# Side-chain replacements in an antibody Fv directed at the Lj965 prophage protein

The starting design was an antibody Fv, a pair of heavy and light variable domains, modelled against the Lj965 prophage protein. All structures and binding outcomes described here came from prediction, and none was measured.

Target sequence: MMLRTNKSIAISGRSMVEDKQVATFNANIYEANASGGSDNINMIITDRDLYDKNKSAVRKDLQDFQAKVWSAQDEVMAENDEKTSES

Starting design: VH: QVQLVESGGGVVRPGRSLRLSCAASGFDFDISTMNWVRQAPGKGLEWVAYISLFGNVKYYRDSVKGRFTISRDDSKNTLYLQMNSLRTEDTAVYYCARGHFFTDKDTGQPVQTFVWGLGTTVTVSS VL: DIVMTQSPLSLSVTPGEPASISCRSSQSLLDPNGNNRLDWYLQKPGHSPQLLIYLASKRASGVPDRFSGSGSGTEYTLKISRVEAEDVGVYYCMQHLSAPLTFGQGTKLEIK

Predicted complex (target, then binder):
């Protein structure tokens, strides 16, 4: 019997105005799919009125979230390359 | 009501260009991922291109790379496909497709579904 | 690319009888959260594709309960318990686990 493993990274974030959540961000990065990430970032509005009043700030938070996701994706890609080359 | 209406199709000779538009309404276009999918006459569905929420990540099928450019204008709620150097094999109905994320009530997890437009026909022939 | 293979490619069904369509993927469509990233679409003649089933087994809003989806990993099935005249069209499975999005070849359903 051989142990098979698969690693994934789930990253979430929230955009807040004062004490209220305005939006959530989510991303999943999978070892099996590390070469592509077409749908790996999403945003869900949780307070419409606050979003409409704060669009630019929320979208800046989304940009910051994307940067964290890309950094994490790069780490998964580097780990996969190491695994493949060790055989 | 969610609506996606494509336009800009037509009949052109090989080597020419067309620009497709997809007018969006009834949803938050600026937080939706967008796709172009095509269907050649009598054939199946074929993904063409993808654009992320900010327009900073774009993917293309290999057969259109370098010839097609996907773009978006969030102020006009419009998706575009610039098609250059058209070939006869690009003949198809072109659909825009919205990638929509929501929280699944059963699992509490984000899930994605796709909503399709009406399509616009591109015919490339001599 | 993940290759999606449908069978059969054509069905001819008597109204009121069941129909079953298979979809096989070249690799598992199961994501780390346990969701099978596979959707089913119906394209009626002259229309754009319409979502029937998402995440392998969940019916989209407004889809009759005679449609059901099942399967996991690499094997998926769409069933229609009693085919009606309005079910005519081409059925596609689509994976959205990884880019590029890929589709089965389509299954054309006709009424006898």

Binder residues carry the prefix H: or L: for the heavy or light chain, and target residues carry none. Numbering is sequential along each chain.

The heavy chain made most of the contacts. In CDR-H1, H:Asp28 and H:Asp30 formed salt bridges with Arg48 and Arg59, while H:Ile31 rested on the strand residues Met43 and Ile45. CDR-H2 laid H:Leu53 and H:Phe54 against the helix bearing Arg59, Leu62, Gln63 and Gln66, with H:Tyr50 and H:Tyr59 against Ser38. In CDR-H3, H:Phe101 met Asn42 and H:Pro110 met Asn26. The light chain reached Ser8 and Tyr30 through CDR-L1, and Asn33 through CDR-L3.

Each step was compared with the incumbent, the best design up to that point.

## 1. H:Thr33Asn

Judged against the starting design, H:Thr33Asn was predicted to confer improved binding. The threonine, in CDR-H1, had made no lasting contact with the target, whereas the asparagine hydrogen-bonded to the backbone of Ile41. Loop residues such as Ile41 often leave backbone groups available, and the longer reach of the amide probably brought one within range. The replacement was carried forward.

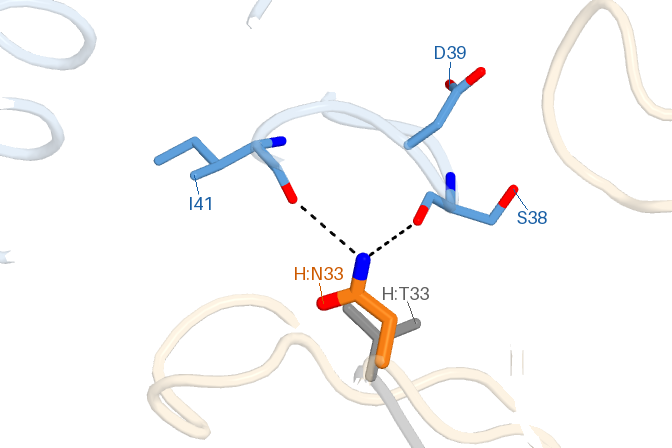
H:Thr33Asn, with the old side chain in gray, the new one in orange, and target residues Ser38, Asp39 and Ile41 in blue. These views use one predicted model apiece and draw its polar contacts as dashes; the text goes by what most predictions agree on, which may be fewer bonds.

## 2. H:Asp28Gln

The prediction marked H:Asp28Gln as probably a far worse binder. The aspartate had paired with Arg48, and the variant could not be placed reliably on the target. Glutamine can form hydrogen bonds but has no charge, which suggests that the ion pair helped to anchor CDR-H1. The aspartate stayed.

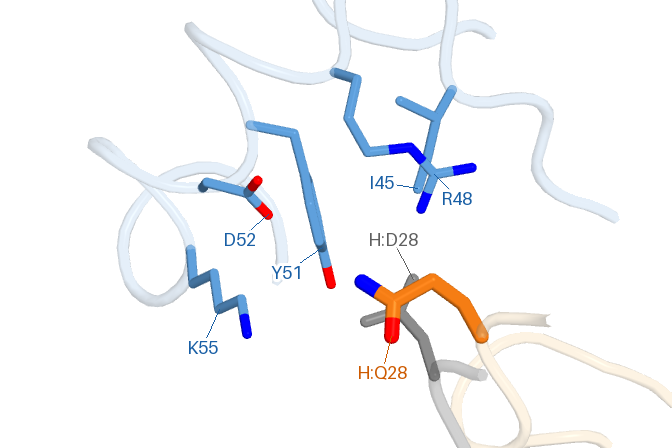
H:Asp28Gln with target residues Ile45, Arg48, Tyr51, Asp52 and Lys55.

## 3. H:Phe101Arg

The H:Phe101Arg variant was computed to be a far weaker binder than the incumbent. The phenylalanine had lain across Asn42 and Ile44, but with arginine no dependable binding arrangement emerged. A long, charged side chain may be costly to bury against this partly nonpolar strand surface, although there were no new contacts against which to check that reading. The incumbent stood.

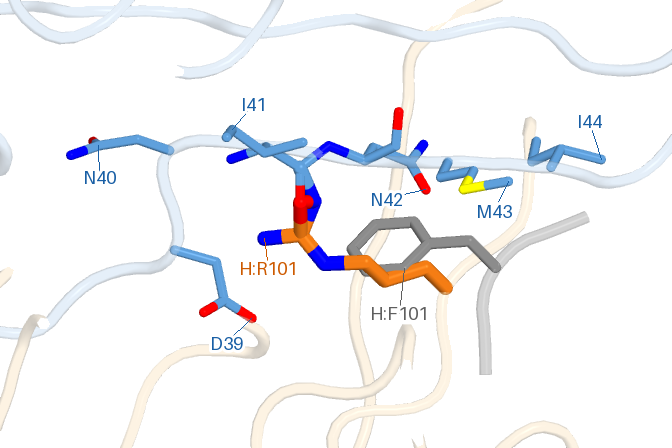
H:Phe101Arg beside the target segment from Asp39 to Ile44.

## 4. H:Phe54Tyr

Relative to the incumbent, H:Phe54Tyr conferred diminished predicted binding. The phenylalanine had leaned on Leu62, Gln63 and Gln66. Tyrosine kept Leu62 and Gln63 and hydrogen-bonded to the backbone of Arg59, but lost Gln66. The new bond perhaps failed to repay the cost of stripping water from the hydroxyl and altering the fit along the helix. The replacement was dropped.

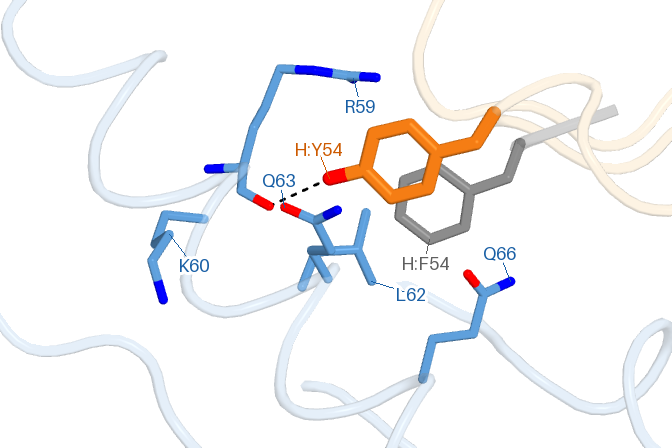
H:Phe54Tyr with target residues Arg59, Leu62, Gln63 and Gln66.

## 5. L:Ala99Tyr

L:Ala99Tyr was modelled as probably a neutral change. The alanine, in CDR-L3, had only grazed Ser35, and the much larger tyrosine found no consistent partner. Elsewhere, a hydrogen bond between H:Asn56 and Gln66 disappeared. The added bulk apparently supplied no useful contact surface, and the alanine was retained.

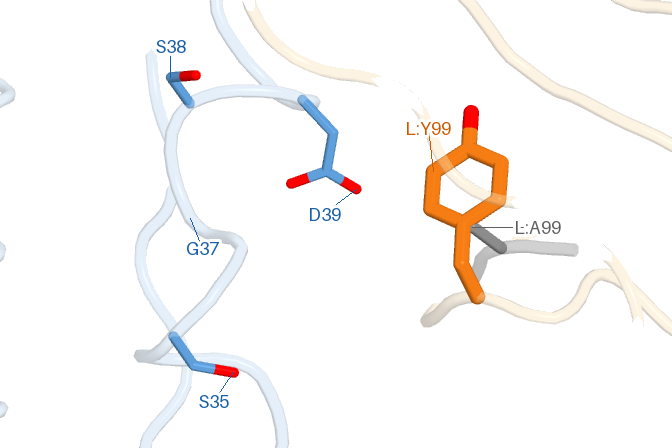
L:Ala99Tyr with target residues Ser35, Gly37, Ser38 and Asp39.

## 6. H:Asp30Ile

The H:Asp30Ile variant was predicted to bind far more weakly than the incumbent. The aspartate had held Arg59 through both a salt bridge and a backbone hydrogen bond. With isoleucine, the position of the Fv on the target became uncertain. A branched hydrocarbon was probably a poor substitute for a small, charged group beside the arginine, and it was not kept.

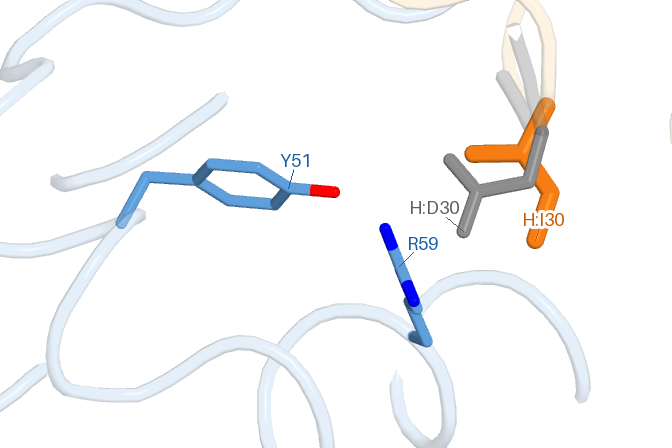
H:Asp30Ile with target residues Tyr51 and Arg59.

## 7. H:Phe101Gln

Set against the incumbent, H:Phe101Gln was expected to diminish binding. Glutamine stayed against Asn42 and hydrogen-bonded to it, but the contact that phenylalanine had made with Ile44 was lost and the binder shifted on the target. Together with the arginine result, this suggested that long polar side chains suited the site poorly, even when they found a partner. The incumbent was unchanged.

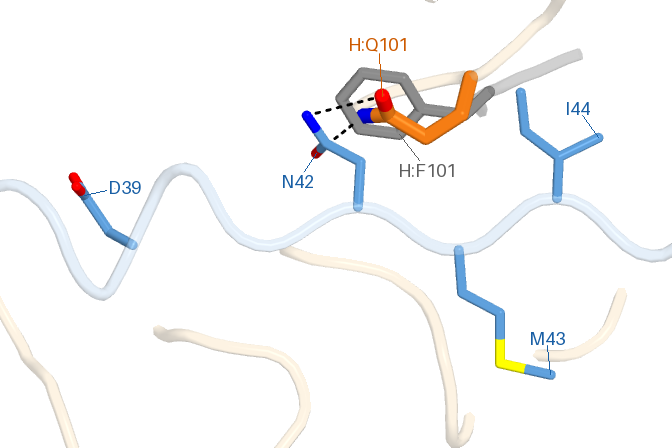
H:Phe101Gln with target residues Asp39, Asn42, Met43 and Ile44.

## 8. L:Pro100Arg

The prediction marked L:Pro100Arg as probably a far better binder. Neither proline nor arginine at this CDR-L3 position made a persistent contact with the target, so direct interactions did not explain the gain.

The differences lay in CDR-H2. H:Tyr50 gained a hydrogen bond to Asn40, H:Tyr59 gained one to Asp39, and H:Val57 settled against Asp39, while H:Phe54 and H:Asn56 let go of Gln66. Replacing a rigid proline near the junction of the variable domains may have changed how the heavy chain was presented. This variant became the incumbent.

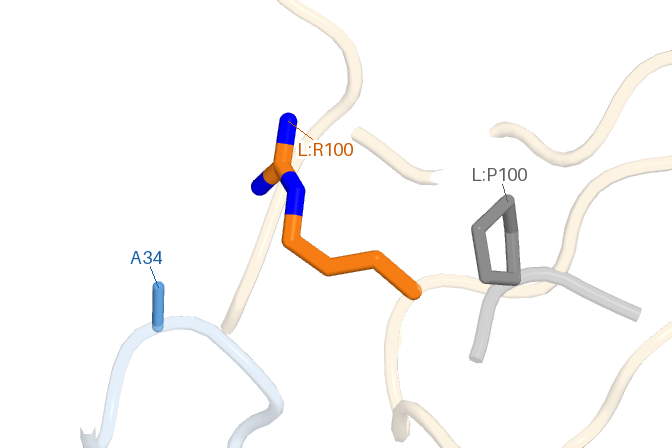
L:Pro100Arg with target residue Ala34.

## 9. H:Val57Ile, H:Phe101Ala, H:Thr103Arg and L:Ser98Leu

The variant combining H:Val57Ile, H:Phe101Ala, H:Thr103Arg and L:Ser98Leu was about equal to the incumbent in predicted binding. H:Ile57 kept the contact with Asp39 and extended to Trp70, while H:Ala101 kept Asn42 but lost Ile44. H:Arg103 exchanged a faint contact with Ile44 for a hydrogen bond to Thr24. L:Leu98 gave up the serine's hydrogen bond to the Ser35 backbone and lay against Tyr30 and Asn33.

Hydrogen bonds also appeared between H:Gln112 and Asn42, and between the backbones of L:Ala99 and Gly36. Gains and losses may have cancelled, or each may have been small. None of these replacements was adopted at this step.

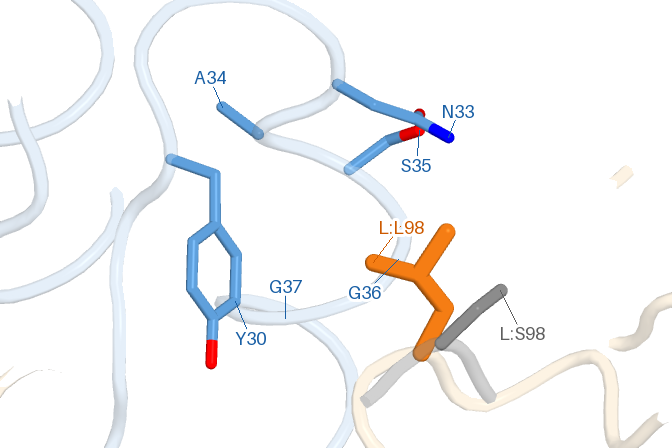
L:Ser98Leu with target residues Tyr30, Asn33, Ser35 and Gly36.

## 10. H:Ser52Asn, H:Phe54Leu, H:Phe101Ala and L:Arg37Glu

Judged against the incumbent, H:Ser52Asn, H:Phe54Leu, H:Phe101Ala and L:Arg37Glu together conferred improved predicted binding. H:Leu54 kept the phenylalanine's contacts with Leu62 and Gln63 and traded Arg59 for Gln66. H:Ala101 again met Asn42 without reaching Ile44. The other positions remained marginal: H:Asn52 brushed Gln66 as well as Asp39, and L:Glu37 skimmed Asn28, as the arginine had.

Elsewhere, H:Leu53 gained a backbone hydrogen bond to Arg59, H:Asn56 recovered its bond to Gln66, and H:Gln112 came against Asn42. The losses were the H:Asp30 salt bridge to Arg59, the H:Tyr50 bond to the Asp39 backbone, and the H:Leu53 contact with Ile41. CDR-H2 may have sat better along the helix, but no single replacement could be credited. All four were carried forward.

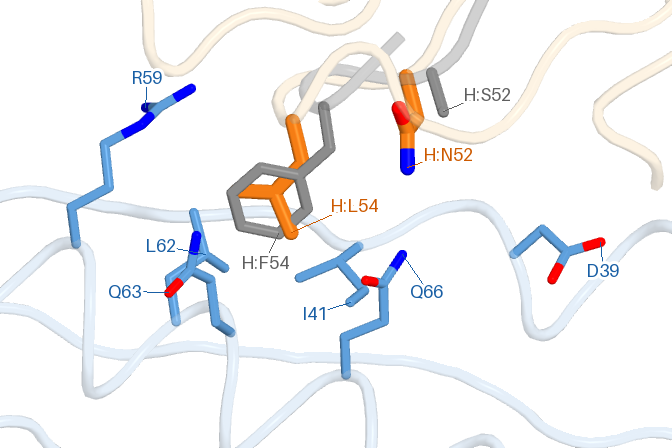
H:Phe54Leu and H:Ser52Asn with target residues Asp39, Ile41, Arg59, Leu62, Gln63 and Gln66.

## 11. H:Thr103Leu

H:Thr103Leu was computed to be probably a neutral change. Leucine turned the threonine's glancing contact with Ile44 into a fuller one, and H:Ala101 now reached Ile44 too. The nonpolar pairing was chemically reasonable, but further coverage of this residue seemed to add little. The threonine remained.

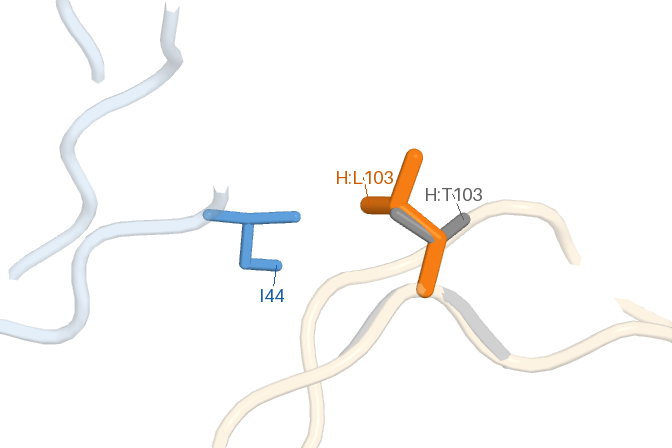
H:Thr103Leu with target residue Ile44.

## 12. H:Leu53Trp

The H:Leu53Trp variant was modelled as a weaker binder than the incumbent. Leucine had rested on Leu62 and made a backbone hydrogen bond to Arg59. Tryptophan lost that bond and spread over Ile41, Arg59, Leu62 and Gln63. Although the H:Asp30 salt bridge returned, H:Leu54 parted from Leu62 and Gln66, and H:Asn56 lost its bond to Gln66. The large indole appeared to make its contacts at its neighbours' expense, and the leucine was kept.

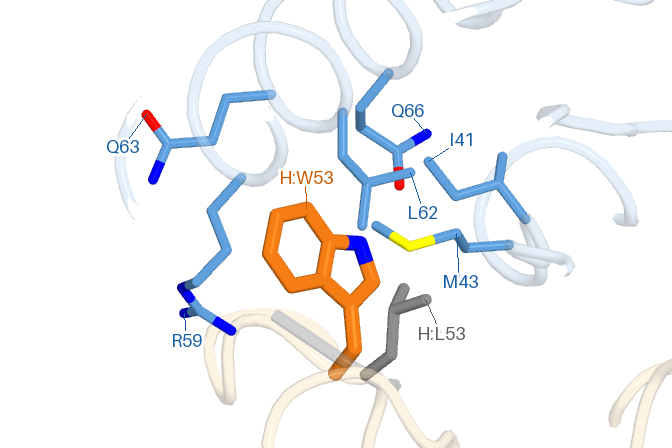
H:Leu53Trp with target residues Ile41, Met43, Arg59, Leu62, Gln63 and Gln66.

## 13. H:Asp28Gln, H:Ala101Thr, L:Asp31Met and L:Pro32Phe

Compared with the incumbent, the combination of H:Asp28Gln, H:Ala101Thr, L:Asp31Met and L:Pro32Phe was predicted to diminish binding. H:Gln28 lay against Ile45, with no salt bridge to Arg48. H:Thr101 added a hydrogen bond to Asn42 and a contact with Ile44. L:Met31, like the aspartate, only brushed Asn28 and Tyr30. L:Pro32 had fitted against Ser8, Ile9, Ala10, Asn28 and Tyr30, of which phenylalanine kept just Ser8 and Ala10.

Arg59 switched its salt bridge from the framework residue H:Asp74 to H:Asp30, which also bonded to Tyr51. H:Leu53 gained Met43, and H:Gln112 left Asn42. Step 2 made H:Asp28Gln a likely contributor to the decline, and the reduced CDR-L1 contact may have added to it, but the effects were not separated. The set was discarded.

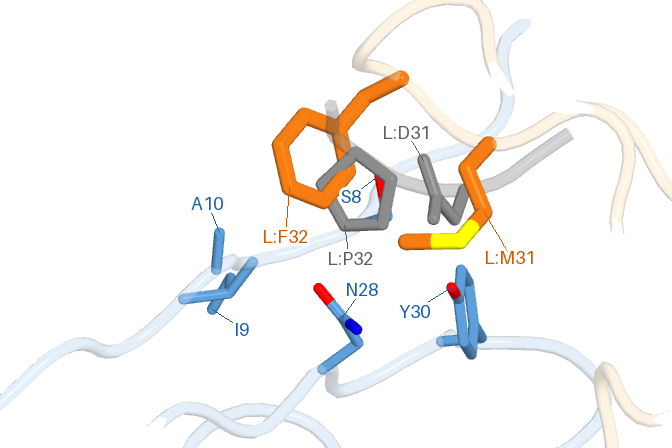
L:Pro32Phe and L:Asp31Met with target residues Ser8, Ile9, Ala10, Asn28 and Tyr30.

## 14. H:Tyr59Ser

The prediction marked H:Tyr59Ser as probably neutral. The tyrosine had lain against Gly36 and Asp39 and hydrogen-bonded to the latter, whereas serine kept no regular contact. H:Tyr50 regained its bond to the Asp39 backbone, which may have compensated, or the tyrosine may have contributed less than its contacts implied. The incumbent stood.

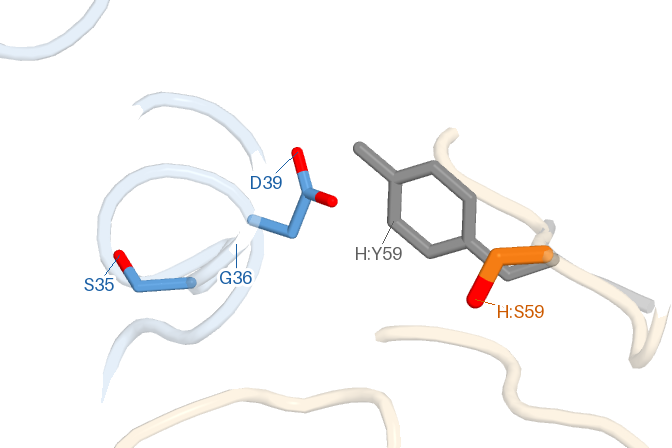
H:Tyr59Ser with target residues Ser35, Gly36 and Asp39.

## 15. H:Leu53Arg

The H:Leu53Arg variant was predicted to be a far weaker binder than the incumbent. Arginine kept the contact with Leu62, reached Met43 and hydrogen-bonded to the Ile41 backbone, while H:Tyr50 bonded to the Asp39 backbone. The leucine's backbone bond to Arg59 was lost, however. Placing a positive charge among nonpolar residues and near Arg59 probably cost more than the new bonds returned. The replacement was not adopted.

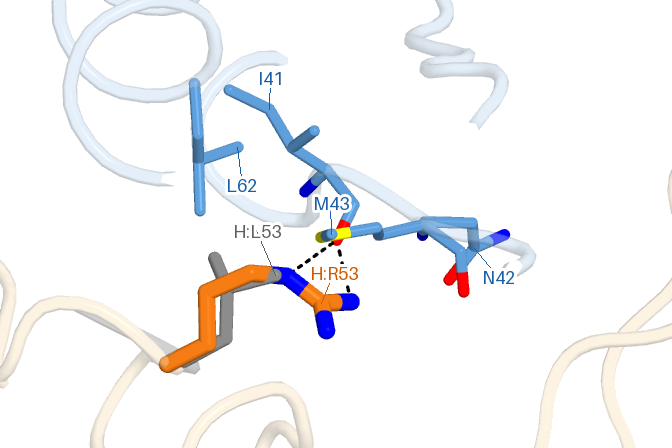
H:Leu53Arg with target residues Ile41, Asn42, Met43 and Leu62.

## The resulting design

The best design of the series was the incumbent from step 10, predicted to bind far better than the start. It carried H:Thr33Asn, H:Ser52Asn, H:Phe54Leu, H:Phe101Ala, L:Arg37Glu and L:Pro100Arg.

Final design: VH: QVQLVESGGGVVRPGRSLRLSCAASGFDFDISNMNWVRQAPGKGLEWVAYINLLGNVKYYRDSVKGRFTISRDDSKNTLYLQMNSLRTEDTAVYYCARGHAFTDKDTGQPVQTFVWGLGTTVTVSS VL: DIVMTQSPLSLSVTPGEPASISCRSSQSLLDPNGNNELDWYLQKPGHSPQLLIYLASKRASGVPDRFSGSGSGTEYTLKISRVEAEDVGVYYCMQHLSARLTFGQGTKLEIK

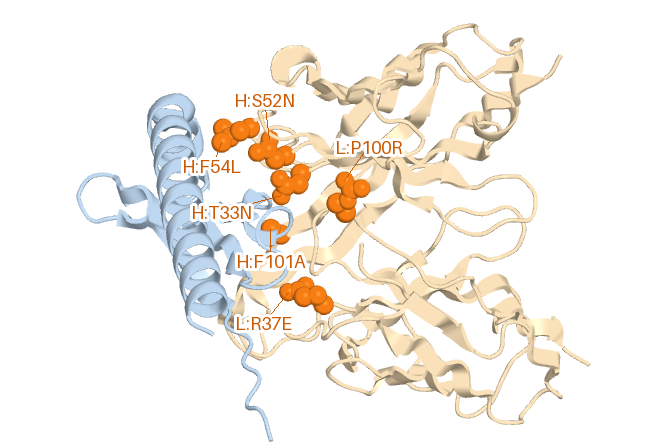
The whole final complex, with the target in pale blue, the binder in pale orange, and side chains that differ from the start as orange spheres.

## What the target asks of a binder

The predictions favored an interface carried mainly by CDR-H1 and CDR-H2. Acidic residues faced the target's arginines: H:Asp28 paired with Arg48, while H:Asp30 and H:Asp74 lay by Arg59, with the latter holding the final salt bridge. Medium-sized nonpolar residues covered the hydrophobic surface, with H:Ile31 on Met43 and Ile45, and H:Leu53 and H:Leu54 around Leu62. The loop at Asn40 and Ile41 took neutral hydrogen-bonding partners, H:Asn33 and H:Tyr50.

At H:101, the leading designs held phenylalanine or alanine, although alanine was tested only in combination. In the light chain, L:Pro32 fitted the strands around Ser8 and Tyr30, and arginine was strongly preferred to proline at L:100, apparently for indirect reasons. The single replacements at H:59, H:103 and L:99 made little predicted difference.

The predictions argued against removing the acid at H:28 or H:30, placing tryptophan or arginine at H:53, adding a hydroxyl to the ring at H:54, and putting a long polar or charged side chain at H:101. Several of these changes made a new hydrogen bond and still weakened modelled binding, so the fit of the whole side chain to its surroundings appeared to matter more than an added contact.